Side-chain requirements for a minibinder against a BsuPI domain protein

A loop that mixes methionine and aromatic side chains with polar groups poses a double problem: a binder must cover the nonpolar surface while replacing the hydrogen bonds to water that it displaces. Such a loop forms much of this site on the intracellular proteinase inhibitor BsuPI domain-containing protein from Fictibacillus. All structures here are computed, and every binding effect is a prediction drawn from them rather than a measurement.

Target sequence: MIGDGKKDDKKKQSPEGGKEERSGQDGQNGIVAGSIESTINIQEQQNAKGILFRYELKNQTEKEKVFQFSSSQKFDYVIKDKNGKIVYQYSKNHMFMQVLTSLKLKQADVFKQDILVNKLEPGAYTLEVWLTPTGETEDYRQKITFNWN

Starting 92-residue minibinder: MERMVRLIEELIRDMSRIHREPRTRRAVVRALYRLHRRQRRKGYRLAGGDPEFRRRVDLMLRYYLDVIRGLERGADGVDKEAFYAAMEEVLA

Predicted structure:
């Protein structure tokens, strides 16, 4: 009379019920399920203040990720002109605190960092941004091209 | 004007020193507020009854407080180009 007398062990016979991310990565798209995804996008096109970009990291894994940093700096970026010459670097133009810091991303958390760019000569540029943690093998680097008018 | 330049140079030097010393974020912010109080006291003493000098001190301190408040809100650091431009406005 017990609705389920057998402990449910048979449920394990289809544990991969397709929910485990389609075998992970069909390979066709190169997508790796359960990774930390970084992006860089324009949030506001050029206006009187400049161009506003947003750098994001999204934890798409099921585990919390903690990044450690050797100072208050968590990211860096460069702006390169069309010839690849660096015309601005964030870290060289900022004063950071000598404190150990961290960034914790729980499952589905998103780190968001706005980057305002201005004061350029007219032309074509690339913004290249990356995270600066210690002890990591990846820096979540992203690039985006834009024009300054 | 020479004294205003030196007051600003002291501020920048001590900001940099405070940032370089290993300590917690809270301790850094506290040290920056202590520096604000010292520079205010020194700046007003140097101004005496000179209202134009006092105006420059007030402007310097306002820009500096904005920096501290940005760090309290989680900014990673101080934008040196923006701060130096603000100090040039104080001297203009």
């Amino acid at each position: 009379m017990i609705g389920d007398g057998k402990k449910d062990d048979k449920k394990k016979q289809s544990p991969e019920g397709g929910k485990e991310e389609r075998s992970g990565q069909d390979g066709q798209n190169g997508i790796v399920a359960g990774s930390i995804e970084s992006t860089i996008n324009i949030q506001e096109q050029q206006n009187a203040k400049g161009i506003l970009f947003r750098y994001e990291l999204k934890n798409q894994t099921e585990k919390e990720k903690v990044f450690q940093f050797s100072s208050s700096q968590k990211f860096d970026y460069v702006i390169k002109d069309k010839n690849g010459k660096i015309v601005y670097q964030y870290s060289k133009n900022h004063m950071f605190m000598q404190v150990l810091t961290s960034l914790k991303l729980k499952q589905a958390d998103v780190f968001k960092q706005d980057i305002l760019v201005n004061k350029l000569e007219p032309g074509a540029y690339t913004l290249e941004v990356w995270l600066t943690p210690t002890g990591e093998t990846e820096d979540y680097r992203q690039k985006i091209t834009f024009n300054w008018n | 004007m020479e004294r205003m330049v030196r007051l600003i140079e002291e501020l920048i030097r001590d900001m940099s020193r405070i940032h370089r010393e290993p300590r917690t974020r809270r301790a850094v912010v506290r040290a920056l507020y202590r520096l604000h109080r010292r520079q205010r006291r020194k700046g007003y003493r140097l101004a005496g009854g000179d209202p134009e000098f006092r105006r420059r001190v007030d402007l310097m301190l306002r820009y500096y407080l904005d920096v501290i408040r940005g760090l309290e809100r989680g900014a990673d650091g101080v934008d040196k180009e923006a701060f130096y431009a603000a100090m040039e406005e104080v001297l203009a």

Initially, binder H19 lies against target M95, F96 and M97, and binder R25 and V28 also meet M97. Main-chain hydrogen bonds join binder H19 and R23 to target Q98, binder V78 to target M95, and binder K80 to target N93. Each trial edits the working design, the best binder so far.

Trial 1, S16E, is expected to give a stronger binder. In the first helix, serine only grazes target M95, whereas glutamate rests against it, as binder M15 now does too. The longer side chain probably helps cover the methionine, outweighing contacts that binder D76 loses with target S72, Q73 and the K74 backbone. The edit is kept.

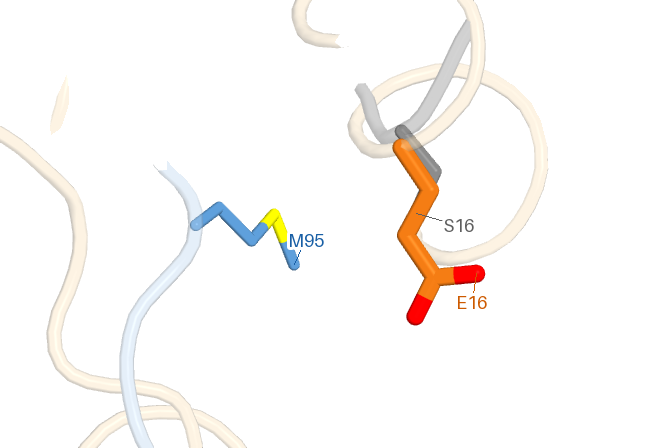
S16E beside target M95, with the old side chain in gray, the new one in orange and the target in blue. The close-ups each come from a single predicted structure, whose polar contacts are dashed; the discussion ignores those that don't recur across predictions.

Trial 2 makes K80W, and the modelled interaction gets far weaker. The lysine, in the fourth helix, lies along target N93, H94 and M95. Tryptophan leaves the binder without a reliable placement, so a poor fit of its bulky ring is only a plausible explanation.

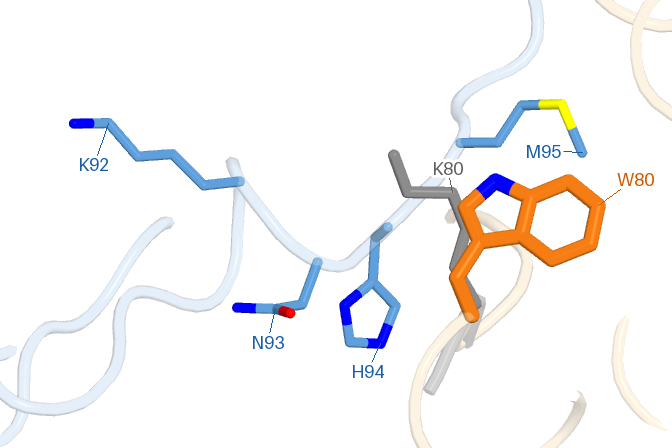
K80W with target K92, N93, H94 and M95.

With D79F, trial 3 is expected to yield a far weaker binder. The loop aspartate sits against target H94, but the variant cannot be positioned with confidence. A large nonpolar ring may disturb a loop suited to a small polar residue.

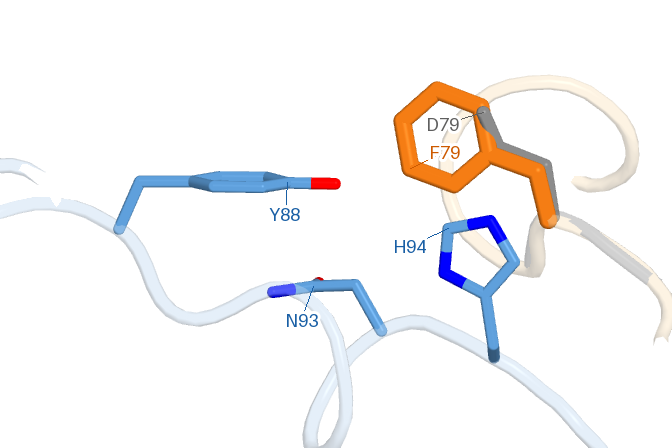
D79F laid onto the earlier design's pose, with target Y88, N93 and H94.

In trial 4, R20H weakens the modelled interaction. Either residue at this first-helix position only brushes target Q98, but the backbone bond between binder R23 and Q98 disappears, suggesting an indirect effect. Arginine stays.

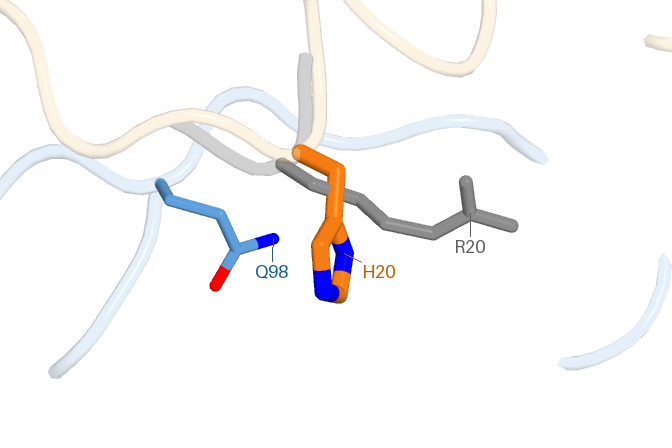
R20H beside target Q98.

Trial 5, E21S, is expected to produce a weaker binder. Neither residue makes much contact with target Q98, and binder R23 again loses its bond there. The end of the first helix may influence how the following loop sits. Glutamate is retained.

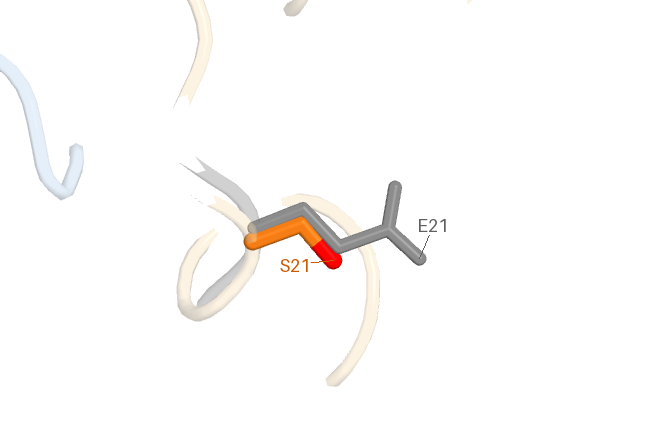
E21S, with no target residue close enough to be drawn.

Trial 6 introduces G77S, and the modelled interaction gets stronger. The loop glycine scarcely reaches target M95 and F96. Serine hydrogen-bonds to target Y90 and H94 and nestles against H94 and F96, although binder V78 loses its packing against target M95. A small hydroxyl-bearing side chain appears to suit these polar rings. S77 joins E16 in the working design.

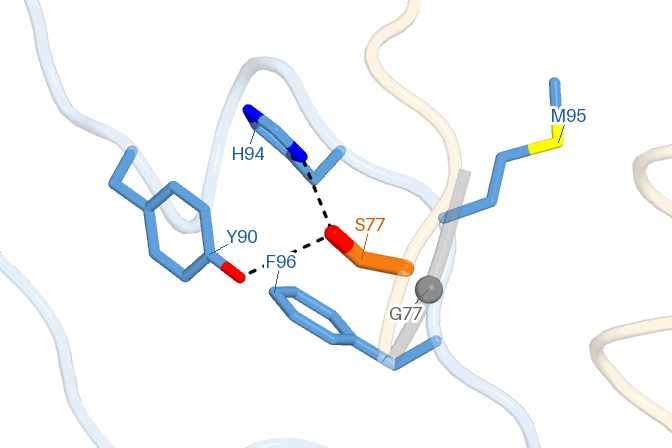
G77S with target Y90, H94, M95 and F96.

A75R, in trial 7, leaves the modelled interaction about the same. Both residues at this loop position merely skim target M97, so the added length and charge find no evident use. Alanine stays.

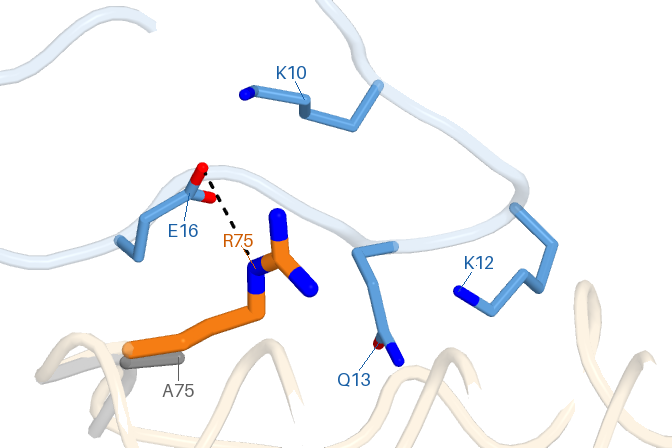
A75R with the old binder laid onto the new pose, showing target K10, K12, Q13 and E16.

Trial 8 tests H19K, which is expected to be a weaker binder. Lysine in the first helix preserves the backbone bond to target Q98 and contact with M95 and M97, but loses F96. The binder shifts, and its L71, V78 and K80 gain contacts with target M97, M95 and K92, respectively. These do not compensate, suggesting that the histidine ring fits this surface better than a flexible charged chain.

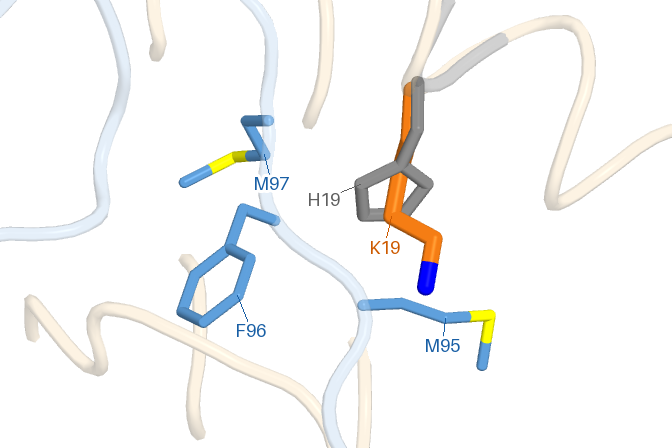
H19K with the old binder laid onto the new pose, showing target M95, F96 and M97.

The edit in trial 9 is R25N, and the modelled interaction gets far weaker. Asparagine in the second helix still touches target M97, but binder H19 loses its backbone bond to target Q98. A shorter, neutral side chain may support this part of the interface poorly.

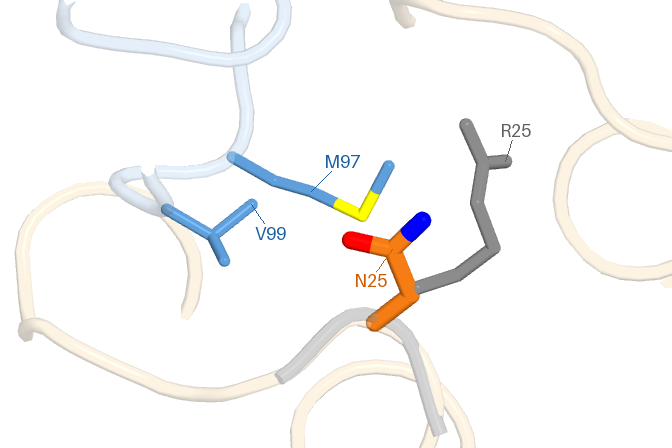
R25N with target M97 and V99.

Trial 10, R23Y, has little effect on predicted binding. The loop's backbone bond to target Q98 gives way to glancing contact with Q98 and V99. Loss of that bond alone therefore seems insufficient to explain trials 4 and 5. The edit is not kept.

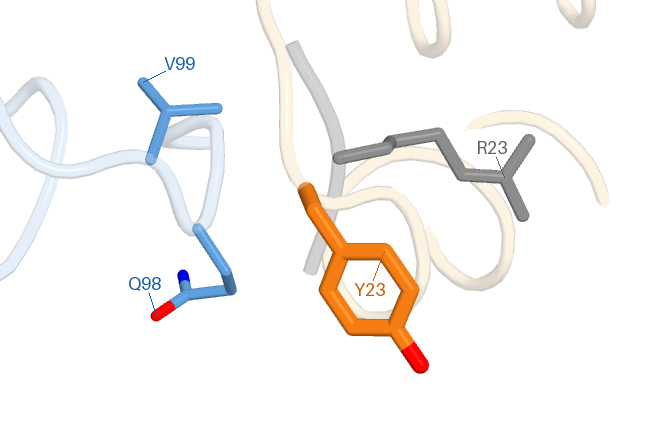
R23Y with target Q98 and V99.

With R25K in trial 11, the modelled interaction is essentially unchanged. Lysine lies against target M97 just as arginine does. Set beside R25N, this suggests a need for length, positive charge or both. The working design keeps arginine.

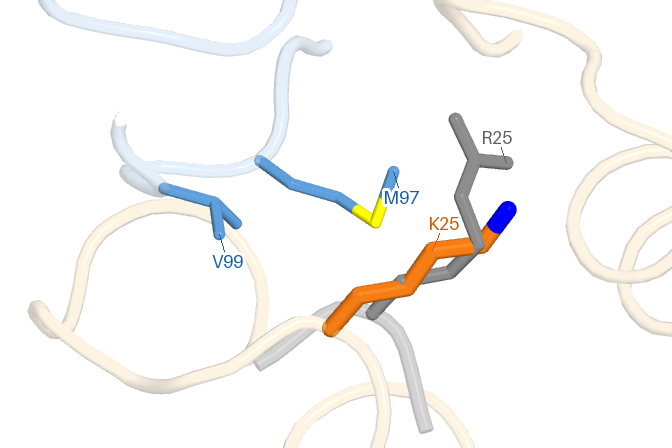
R25K with target M97 and V99.

Trial 12, S77N, is expected to make a far weaker binder. Asparagine keeps the hydrogen bond to target Y90 and contact with H94 and F96, and binder V78 regains packing against target M95. However, the hydrogen bond to H94 is lost, and the larger amide may fit poorly here. Serine remains.

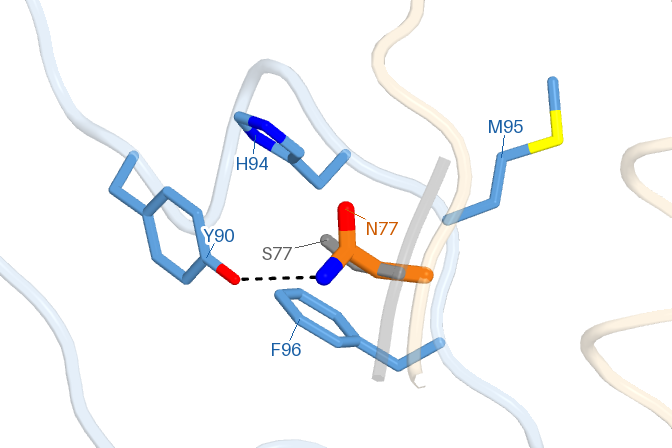
S77N with target Y90, H94, M95 and F96.

In trial 13, V78I leaves predicted binding about level and is not adopted. Both loop residues bond to target M95 through the backbone, which an extra side-chain carbon need not affect.

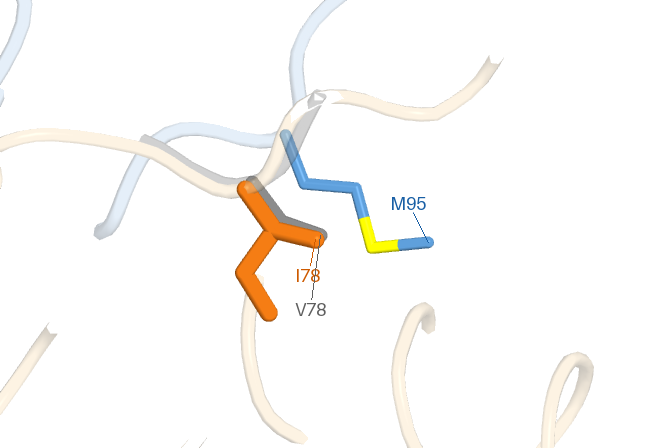
V78I beside target M95.

Trial 14 makes E16D, and the modelled interaction hardly changes. The shorter aspartate has only marginal contact with target M95, so packing alone may not explain the advantage of glutamate over serine. The shared negative charge could contribute. E16 stays.

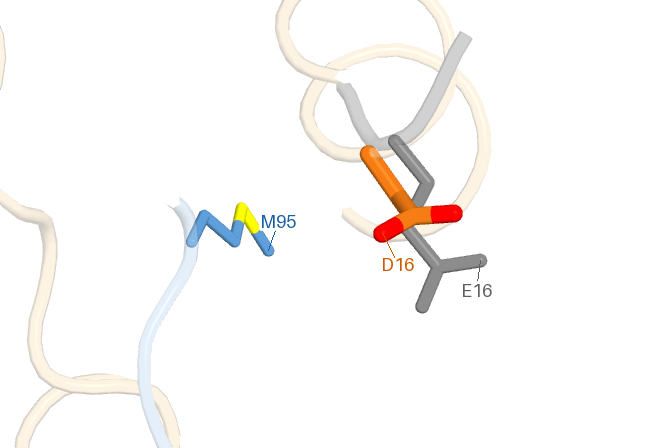
E16D beside target M95.

V78Y, in trial 15, is expected to bind about as well as the working design. Tyrosine keeps the backbone bond to target M95, leans against that residue and adds a backbone bond to target H94, while binder E81 meets target N93. The extra contacts bring no clear benefit, and valine is retained.

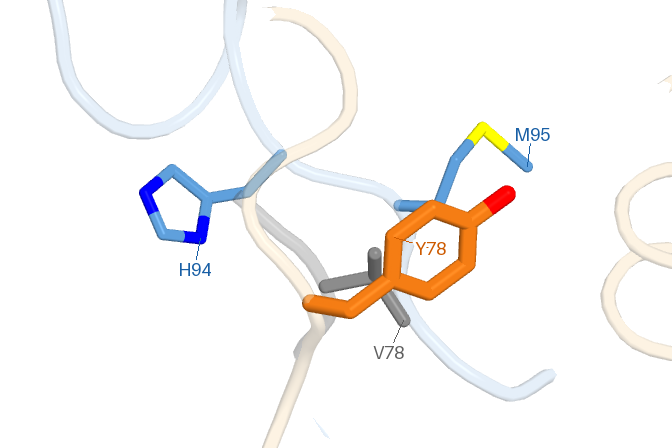
V78Y with target H94 and M95.

Trial 16 introduces P22F, and the modelled interaction gets stronger. The loop proline only grazes target Q98, and phenylalanine is similarly peripheral to Q98 and V99. The contacts do not explain the gain, though removing proline may let the backbone relax. The edit is carried forward.

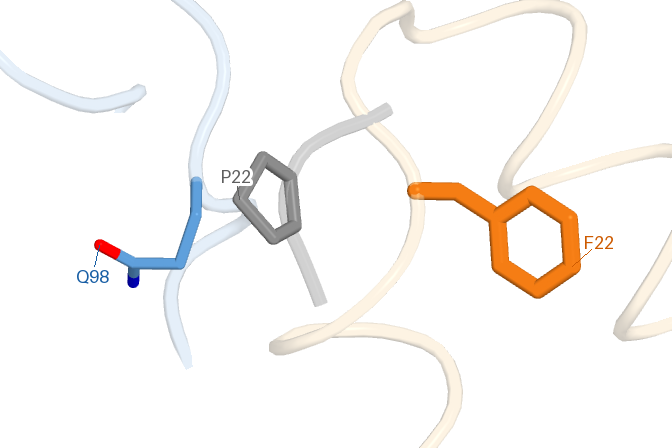
P22F beside target Q98.

Trial 17, D76T, is expected to give a weaker binder. Threonine keeps the loop's backbone bond to target S72, but the salt bridge to target K74 is lost and the binder shifts. The charge pair probably helps hold the binder in place, and aspartate stays.

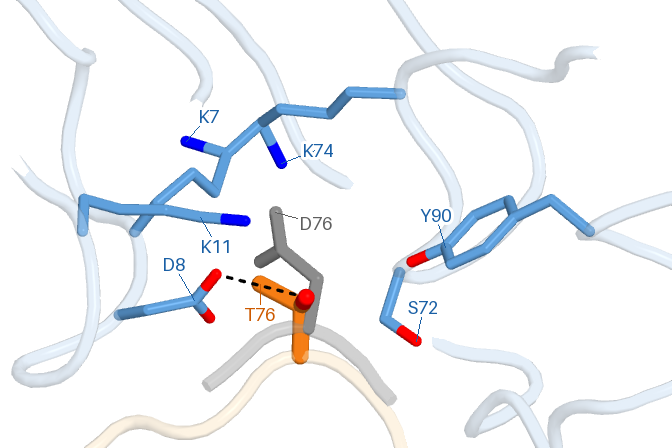
D76T with target K7, D8, K11, S72, K74 and Y90.

The best design combines S16E, G77S and P22F. Its interface is modelled with confidence, and it is expected to be a far stronger binder than the starting design.

Final sequence: MERMVRLIEELIRDMERIHREFRTRRAVVRALYRLHRRQRRKGYRLAGGDPEFRRRVDLMLRYYLDVIRGLERGADSVDKEAFYAAMEEVLA

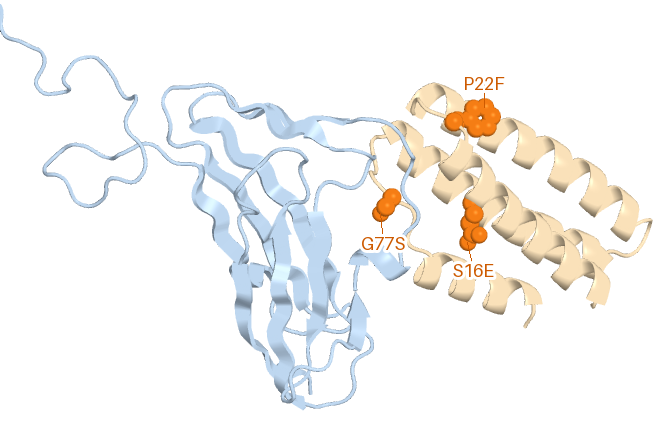
The whole final complex, with the target in pale blue, the binder in pale orange and side chains that differ from the start as orange spheres.

The predictions favor a binder that covers target M95, F96 and M97 while hydrogen-bonding to the backbone of that stretch. Binder M15, E16, H19, R25 and V28 supply the cover, with an acidic residue preferred at 16, histidine at 19 and a long basic side chain at 25. Binder position 76 favors aspartate opposite target K74, and 77 favors serine beside target Y90, H94 and F96. Binder D79 and K80 extend the interface over target H94, with K80 also bonding to target N93. Position 78 bonds through its backbone and accepts valine, isoleucine or tyrosine, while phenylalanine is preferred to proline at 22.

The predictions disfavor phenylalanine at binder position 79, tryptophan at 80, asparagine at 25 or 77, lysine at 19 and threonine at 76. They also favor retaining binder R20 and E21, where edits weaken the modelled interaction despite minimal direct contact with the target.